Editing a minibinder against a PRELI/MSF1 domain-containing protein from Aculeata

Target: MKESTETTILPYSWIAVCQAFFRRYPNPYATHVLSEDTLYRKVSGTSLFSTRIFRKRATVSLPSWAQKLVKNPQVLILEESVVDLGTKRLVSLTRNIDHKKLVVATETIEYIPSRDDPDKTLMTRRTSIRSPLDGLTGRMIERVCHARAIRNVKRKVQGFLYVLAQQNGKPPGKPGIAIG

Starting binder, 67 residues: MTEEERELEEQFERLKERYKRIFRSRVKGMDAEQRKRFKRDVEIINLVFLLMGDLLFDDEEMRRMFE

Here is the predicted structure of the unmutated complex.
Amino acid sequence: MKESTETTILPYSWIAVCQAFFRRYPNPYATHVLSEDTLYRKVSGTSLFSTRIFRKRATVSLPSWAQKLVKNPQVLILEESVVDLGTKRLVSLTRNIDHKKLVVATETIEYIPSRDDPDKTLMTRRTSIRSPLDGLTGRMIERVCHARAIRNVKRKVQGFLYVLAQQNGKPPGKPGIAIG
Amino acid sequence: MTEEERELEEQFERLKERYKRIFRSRVKGMDAEQRKRFKRDVEIINLVFLLMGDLLFDDEEMRRMFE
């Protein structure tokens, strides 16, 4: 199993972050997310529980050998989230629900108000990659999928910041966008 | 793309090339039955790469490695 943690300060209040969380797709940094569906939502006390499912395009083009195996390669992602207004804590857990015989990628994200600035939000992302396959195959899948997940973290944050800026009528912050 | 993103992309590509060399080296030492089993393993890994929107070995590379 390969695991990692990434922290990010979002220059928006916790409430703004929670509102944007449910509207973060579509955005120009996540064009591979094809659809979003809410399966379940329940209010209990000061908490909102939500379950959503996303369909993501696996690849842009298929090599010839793959066309026989997968006609329309997609990955289904299940998201479970809790917004707790009492503690000002938003937690999400996402995982793929198909292709689990090959790999399970799990992402847990916590959003809380920043200690240093209540108008900012601390975002803590934990990534876990596990393959049920034995030996070299399983260990390589874990390393490679984890390396790819790390590569994509900044782009995922850029997408969220884009939505936050639109929602709050602000120009985008100072993102780490490469000029070119 | 930021400098950090570029560095991570290069690290990922180096990791891919390292594993491709390992697989090519291992198949040379295998008999026909071992190669058949190993080919199935490589196909599984290729499928995982495809699901991530990538590719480890293309058709020609697969053919050449297991010919």

The site took in the target's helical stretch from L136 to Q158, the region from K56 to V75, and the strand and loop residues from N96 to A105. Nobody measured binding here; all structures and outcomes came from computational prediction. Each variant was made from, and compared with, the best design so far, which I call the reference.

Variant 1. L15M/G53W changed the binder's first helix and the loop after its second. The starting design had no reliable placement on the target, so neither old residue had assignable contacts. With both edits applied, predicted binding was enhanced, and this became the reference. M15 lay against target V144 and A147, and W53 against target C145, R148 and A149. The added nonpolar surface probably helped seat the binder, though the credit could not be divided.

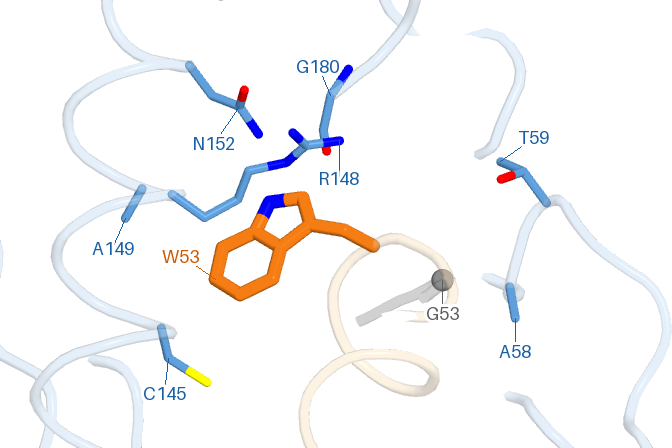
G53W near target C145, R148 and A149, with the old residue in gray, the new in orange and target residues in blue. Throughout, dashed lines are the polar contacts of just the one model drawn; the text goes by what most predictions agree on, which may be fewer bonds.

Variant 2. L50N replaced a second-helix leucine that touched target L62. If I had to sum up the prediction, it would be "much worse". The binder no longer had a credible pose. A polar amide was probably a poor substitute in a leucine-to-leucine contact.

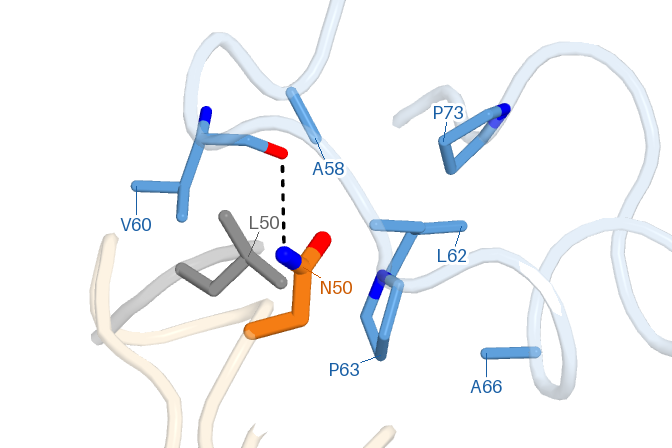
L50N beside target V60, L62 and P63.

Variant 3. L51F enlarged the neighboring leucine, which rested on target H99. Edited this way, the binder was expected to bind far less strongly. No convincing arrangement emerged. Phenylalanine is hydrophobic too, so I suspect the trouble was the size or shape of its rigid ring.

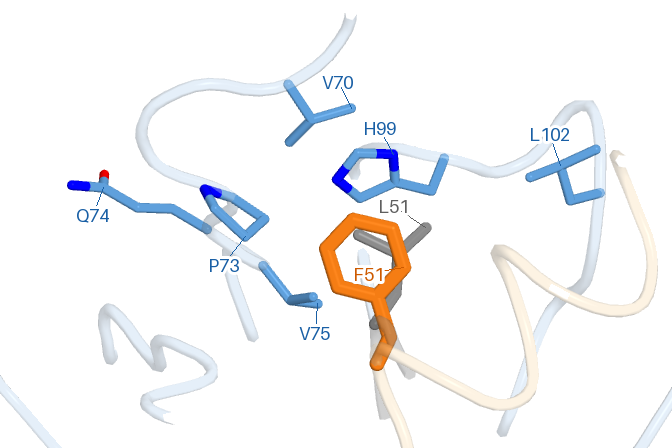
L51F among target V70, P73, H99 and L102.

Variant 4. I45T/V48I also changed the second helix, where I45 touched target T137, M140 and I141, and V48 touched target L102, V103 and I141. What the pair did to predicted binding was reduce it sharply. The placement became unreliable. Threonine brought a hydroxyl into a largely nonpolar contact and isoleucine added bulk, and either could have been responsible.

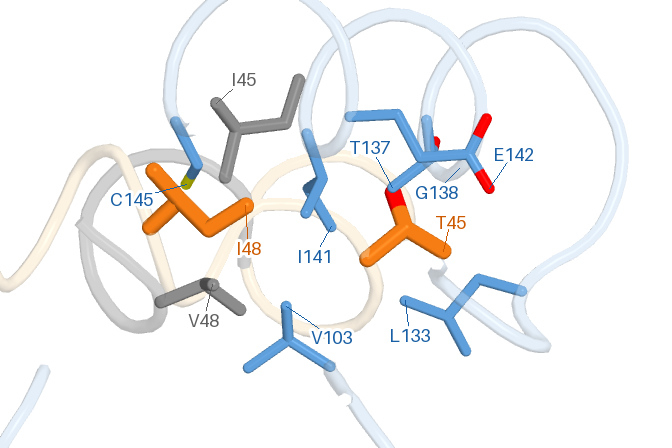
I45T/V48I overlaid on the reference pose, near target V103, T137 and I141.

Variant 5. R18E reversed the charge of a first-helix residue that had no consistent contact with the target. Computed affinity improved, and the edit stayed in the reference. E18 made no lasting contact either, so contacts did not explain the gain. Longer-range attraction to the target's basic helix, which carries R143, R148 and R151, was one possibility.

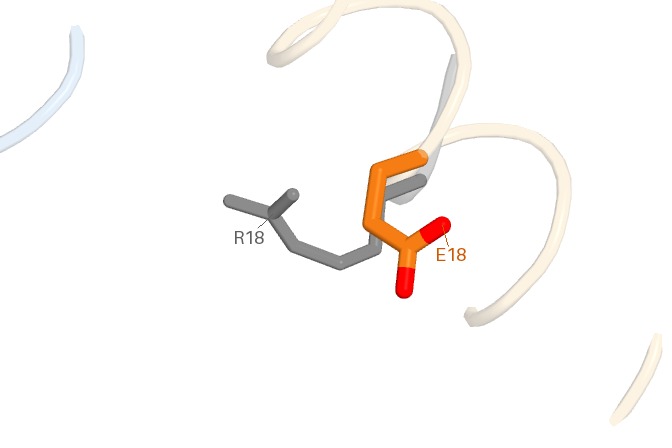
R18E, with no target residue close enough to be drawn.

Variant 6. E43R made the opposite charge swap in the second helix, where the glutamate leaned on target W65. With it applied, modelled binding was enhanced, giving a new reference. R43 itself only grazed W65. Elsewhere, binder E9 gained a salt bridge with target R148, F12 reached target V144, and M15 traded target A147 for R143. The benefit may have come from this reseating of the first helix.

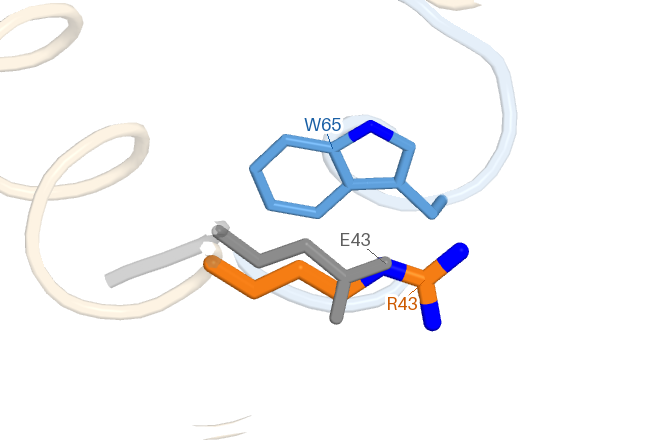
E43R next to target W65.

Variant 7. N46Q added a methylene to another second-helix residue lying on target W65. The short verdict on predicted binding was "far worse". Q46 still touched W65, but binder I44, L47 and F49 lost target T137, W65 and C145, respectively. New contacts formed from binder R26 to target L136, L50 to W65, and M52 to C145. My reading was that the longer side chain nudged the helix into a poorer fit.

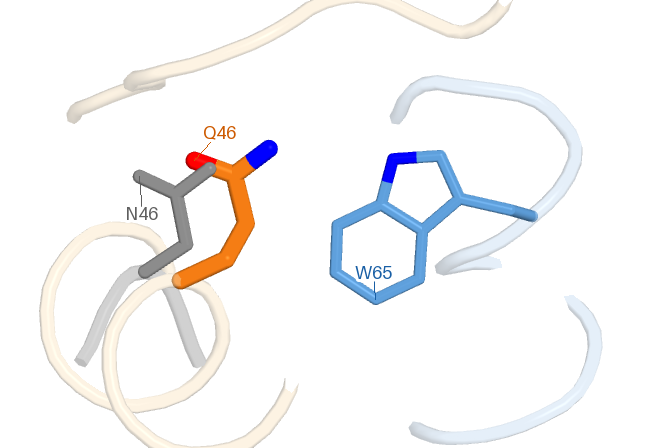
N46Q next to target W65.

Variant 8. F12W/F49Y altered a phenylalanine in each binder helix. F12 covered target V144, A147 and R148, while F49 covered target V144, C145 and R148. So edited, the binder was predicted to bind much less strongly. It could not be placed with confidence. Both replacements added size and a polar group, which this shared surface may not have accommodated, but their effects were not separated.

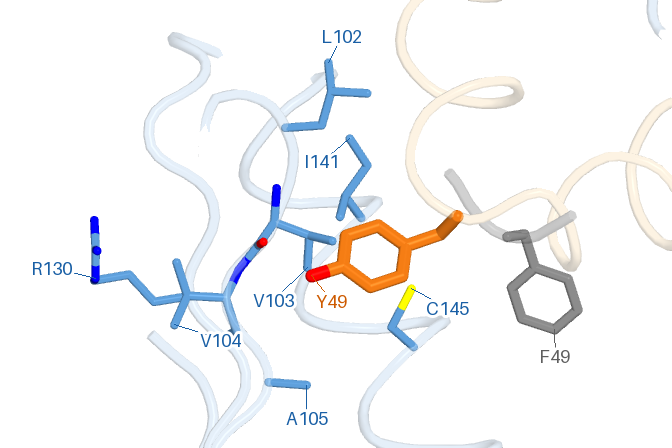
F49Y overlaid on the reference pose, near target V103, I141 and C145.

Variant 9. Y19M/M52F took an aromatic ring out of the first helix and put one into the second. Y19 touched target M140, R143 and V144, whereas M52 only brushed target V103 and A105. What this did to computed binding was improve it, and both edits joined the reference.

M19 kept M140 and V144, and F52 settled against target V75, N96, V103 and A105. Binder E9 and F12 picked up target R151, and M15 regained A147. The E9 salt bridge went, as did the contacts of binder F49 with target C145 and binder F57 with target M140. Better filling of the space around F52 was a plausible cause, although Y19M may have contributed.

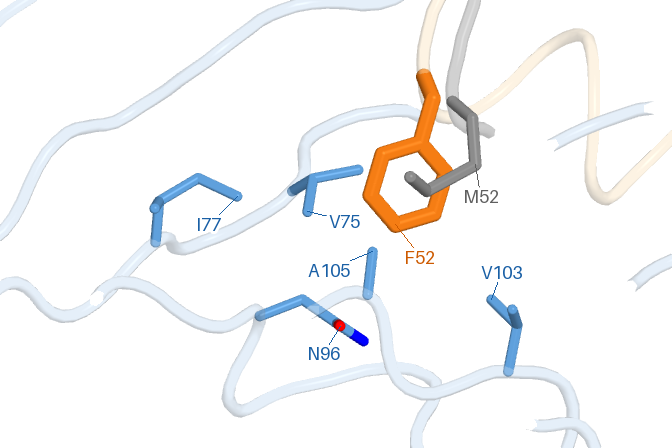
M52F among target V75, N96, V103 and A105.

Variant 10. L50R/L51F replaced adjacent binder leucines, L50 now touching target T59 and L62, and L51 touching target V70 and H99. Predicted affinity declined steeply. No dependable pose remained. L51F had done that alone in variant 3, so the arginine's share was unclear.

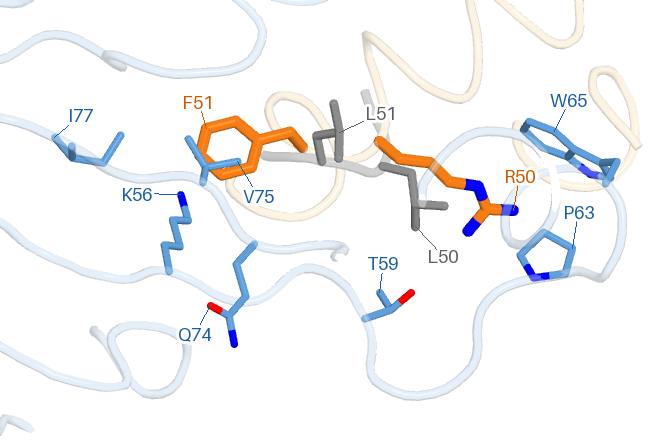
L50R/L51F overlaid on the reference pose, near target T59, P63, W65 and V75.

Variant 11. F12M removed the binder ring that spanned target V144, A147, R148 and R151. With this edit, expected binding was greatly reduced. M12 lost V144 but kept the rest, while binder I44 came off target T137 and I45 off target M140. A slim, flexible chain apparently could not brace the interface as the flat ring had.

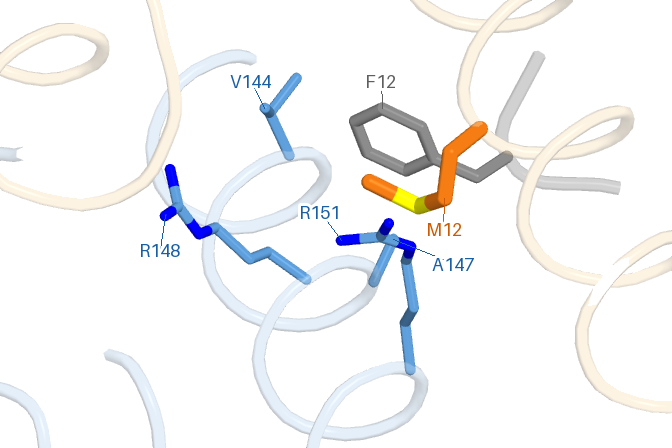
F12M against target V144, A147, R148 and R151.

Variant 12. L51Y put a different ring in place of the binder leucine touching target V70 and H99. I would sum up the prediction as "much worse". The pose was again uncertain. Together with L51F, this suggested that the position had little room for an aromatic, with or without a hydroxyl.

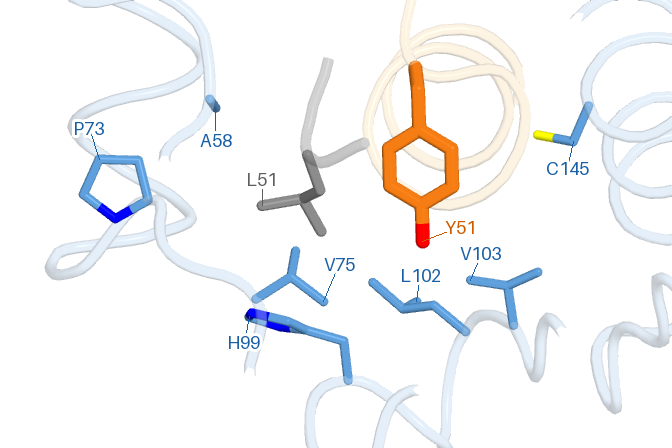
L51Y overlaid on the reference pose, near target P73, V75, H99 and L102.

Variant 13. L8S/L50R replaced binder L8, which lay along target R151 from the first helix, and L50, which met target T59 and L62. This binder was expected to bind far less strongly. S8 hardly reached R151, and binder N46 lost target W65. R50 touched target V60 and L62 and hydrogen-bonded to the backbone of S61. That bond apparently did not make up for giving away two leucines, though neither edit could be blamed alone.

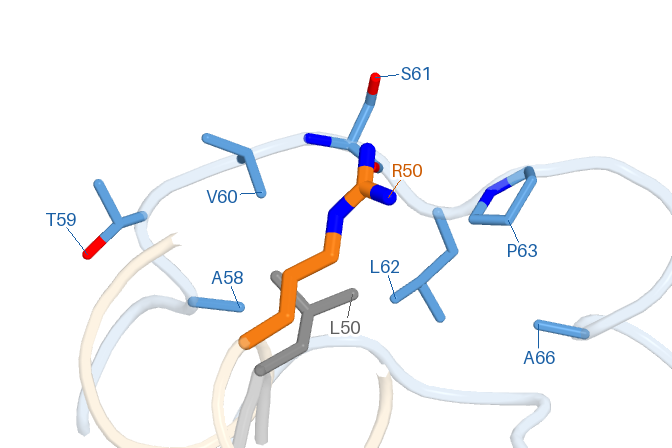
L50R beside target T59, V60, S61 and L62.

Variant 14. F12K put a positive charge where the binder's ring covered target V144, A147, R148 and R151. The modelled effect on binding was a large reduction. K12 held no stable contact, and binder E5, E9 and M15 lost target K154, R151 and A147, respectively. Losing the ring probably mattered, as with methionine, and the nearby arginines may also have repelled the lysine.

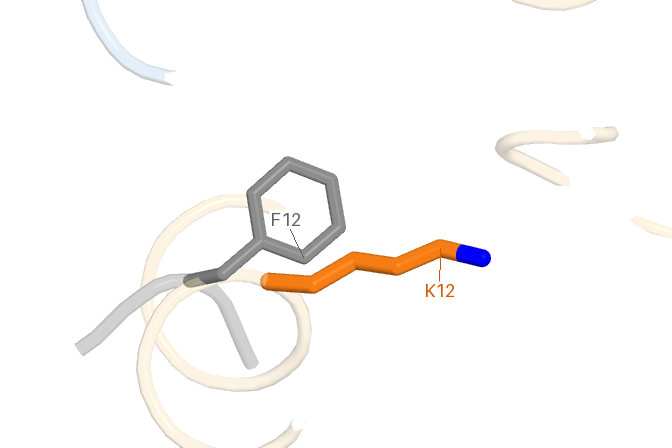
F12K with the reference binder overlaid on the variant's pose, and no target residue close enough to be drawn.

Variant 15. L8S/I45V shortened binder L8, on target R151, and I45, on target T137, M140 and I141. Computed affinity fell heavily. The binder had no trustworthy placement. Both edits removed nonpolar surface, a likely cause, but neither was ever tried singly.

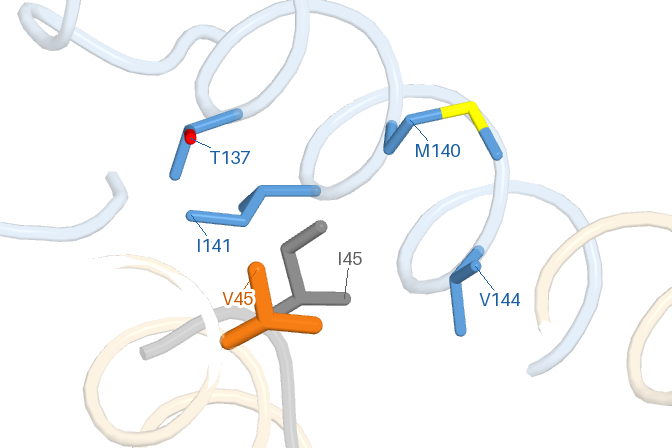
I45V near target T137, M140, I141 and V144.

Variant 16. M15L/W53G undid the first variant's edits. Binder M15 had been touching target R143, V144 and A147, and W53 target C145, R148 and A149. With both reverted, predicted binding was much reduced.

L15 lost A147, and G53 merely skimmed target V60. Binder F52 shifted onto target C145 and R148, and L55 reached target W65, while F12, R43 and I44 lost target R151, W65 and T137, respectively. F52 moving into the vacated spot suggested an anchoring role for the tryptophan, although the edits again came as a pair.

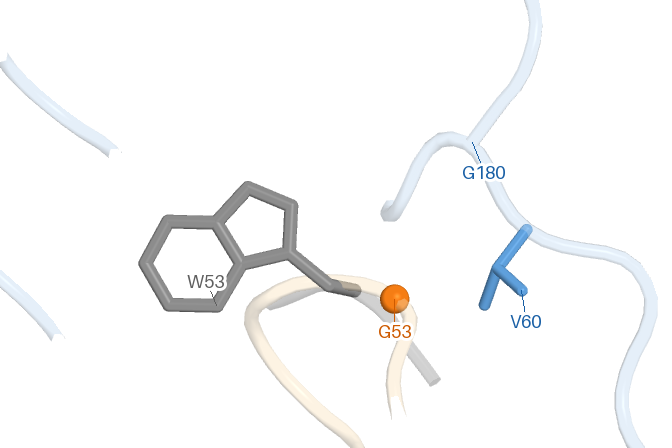
W53G with the reference binder overlaid on the variant's pose, near target V60 and G180.

Variant 17. R43W/F49W placed tryptophans at binder R43, by now resting on target W65, and F49, which touched target V144 and R148. The prediction came down to "far worse". No reliable complex formed. Crowding at position 49 would also fit variant 8, but both variants carried a second edit.

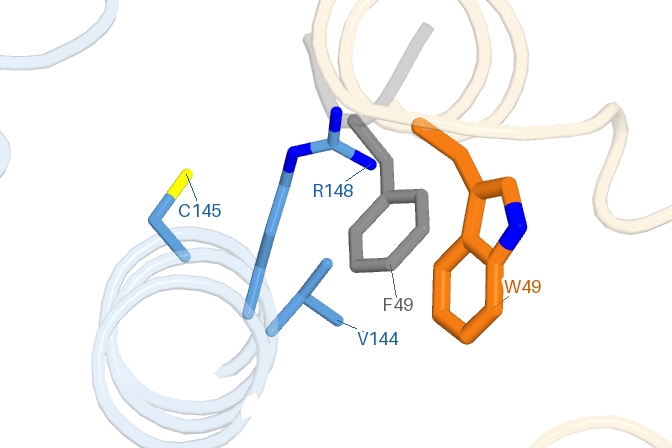
F49W near target V144, C145 and R148.

The best design overall was variant 9, carrying L15M/R18E/Y19M/E43R/M52F/G53W. Its predicted binding was far better than the starting design's, and its interface was modelled with confidence.

Final binder: MTEEERELEEQFERMKEEMKRIFRSRVKGMDAEQRKRFKRDVRIINLVFLLFWDLLFDDEEMRRMFE

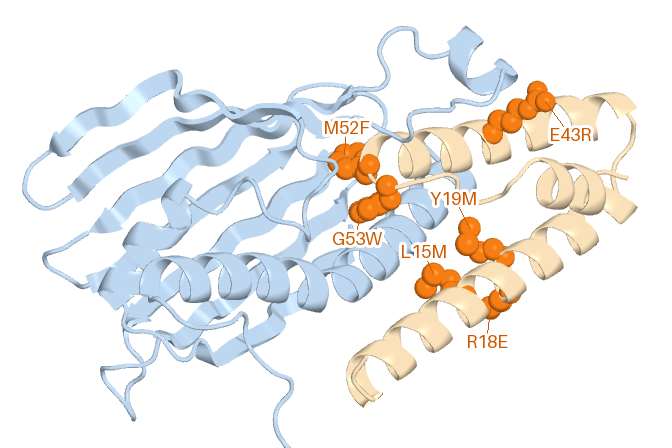
The final complex, with the target in pale blue, the binder in pale orange and side chains that differ from the start as orange spheres.

So what did this target want? The predictions favored a broad, closely fitted nonpolar face. Against the target helix from M140 to R151, that meant phenylalanine at binder position 12, supported by L8, M15, M19, I45, F49 and W53. On the other side, they favored leucines at 50 and 51, against target L62 and V70/H99, and the short N46 against target W65. Binder V48 and F52 covered the area around target V103. Most of these preferences, apart from 12, 46, 50 and 51, rested on paired edits.

At the edge, binder E4 and E13 formed modelled salt bridges with target K154 and R151, though neither was varied. Glutamate at 18 and arginine at 43 were also favored, for less clear reasons.

The predictions argued against methionine or lysine at 12, glutamine at 46, asparagine at 50 and aromatics at 51. More tentatively, they disfavored shrinking 8, 45 or 53, enlarging 12, 48 or 49, and putting arginine at 50. Extra bulk appeared in improved designs at 52 and 53, where the original side chain had been making little contact or was absent.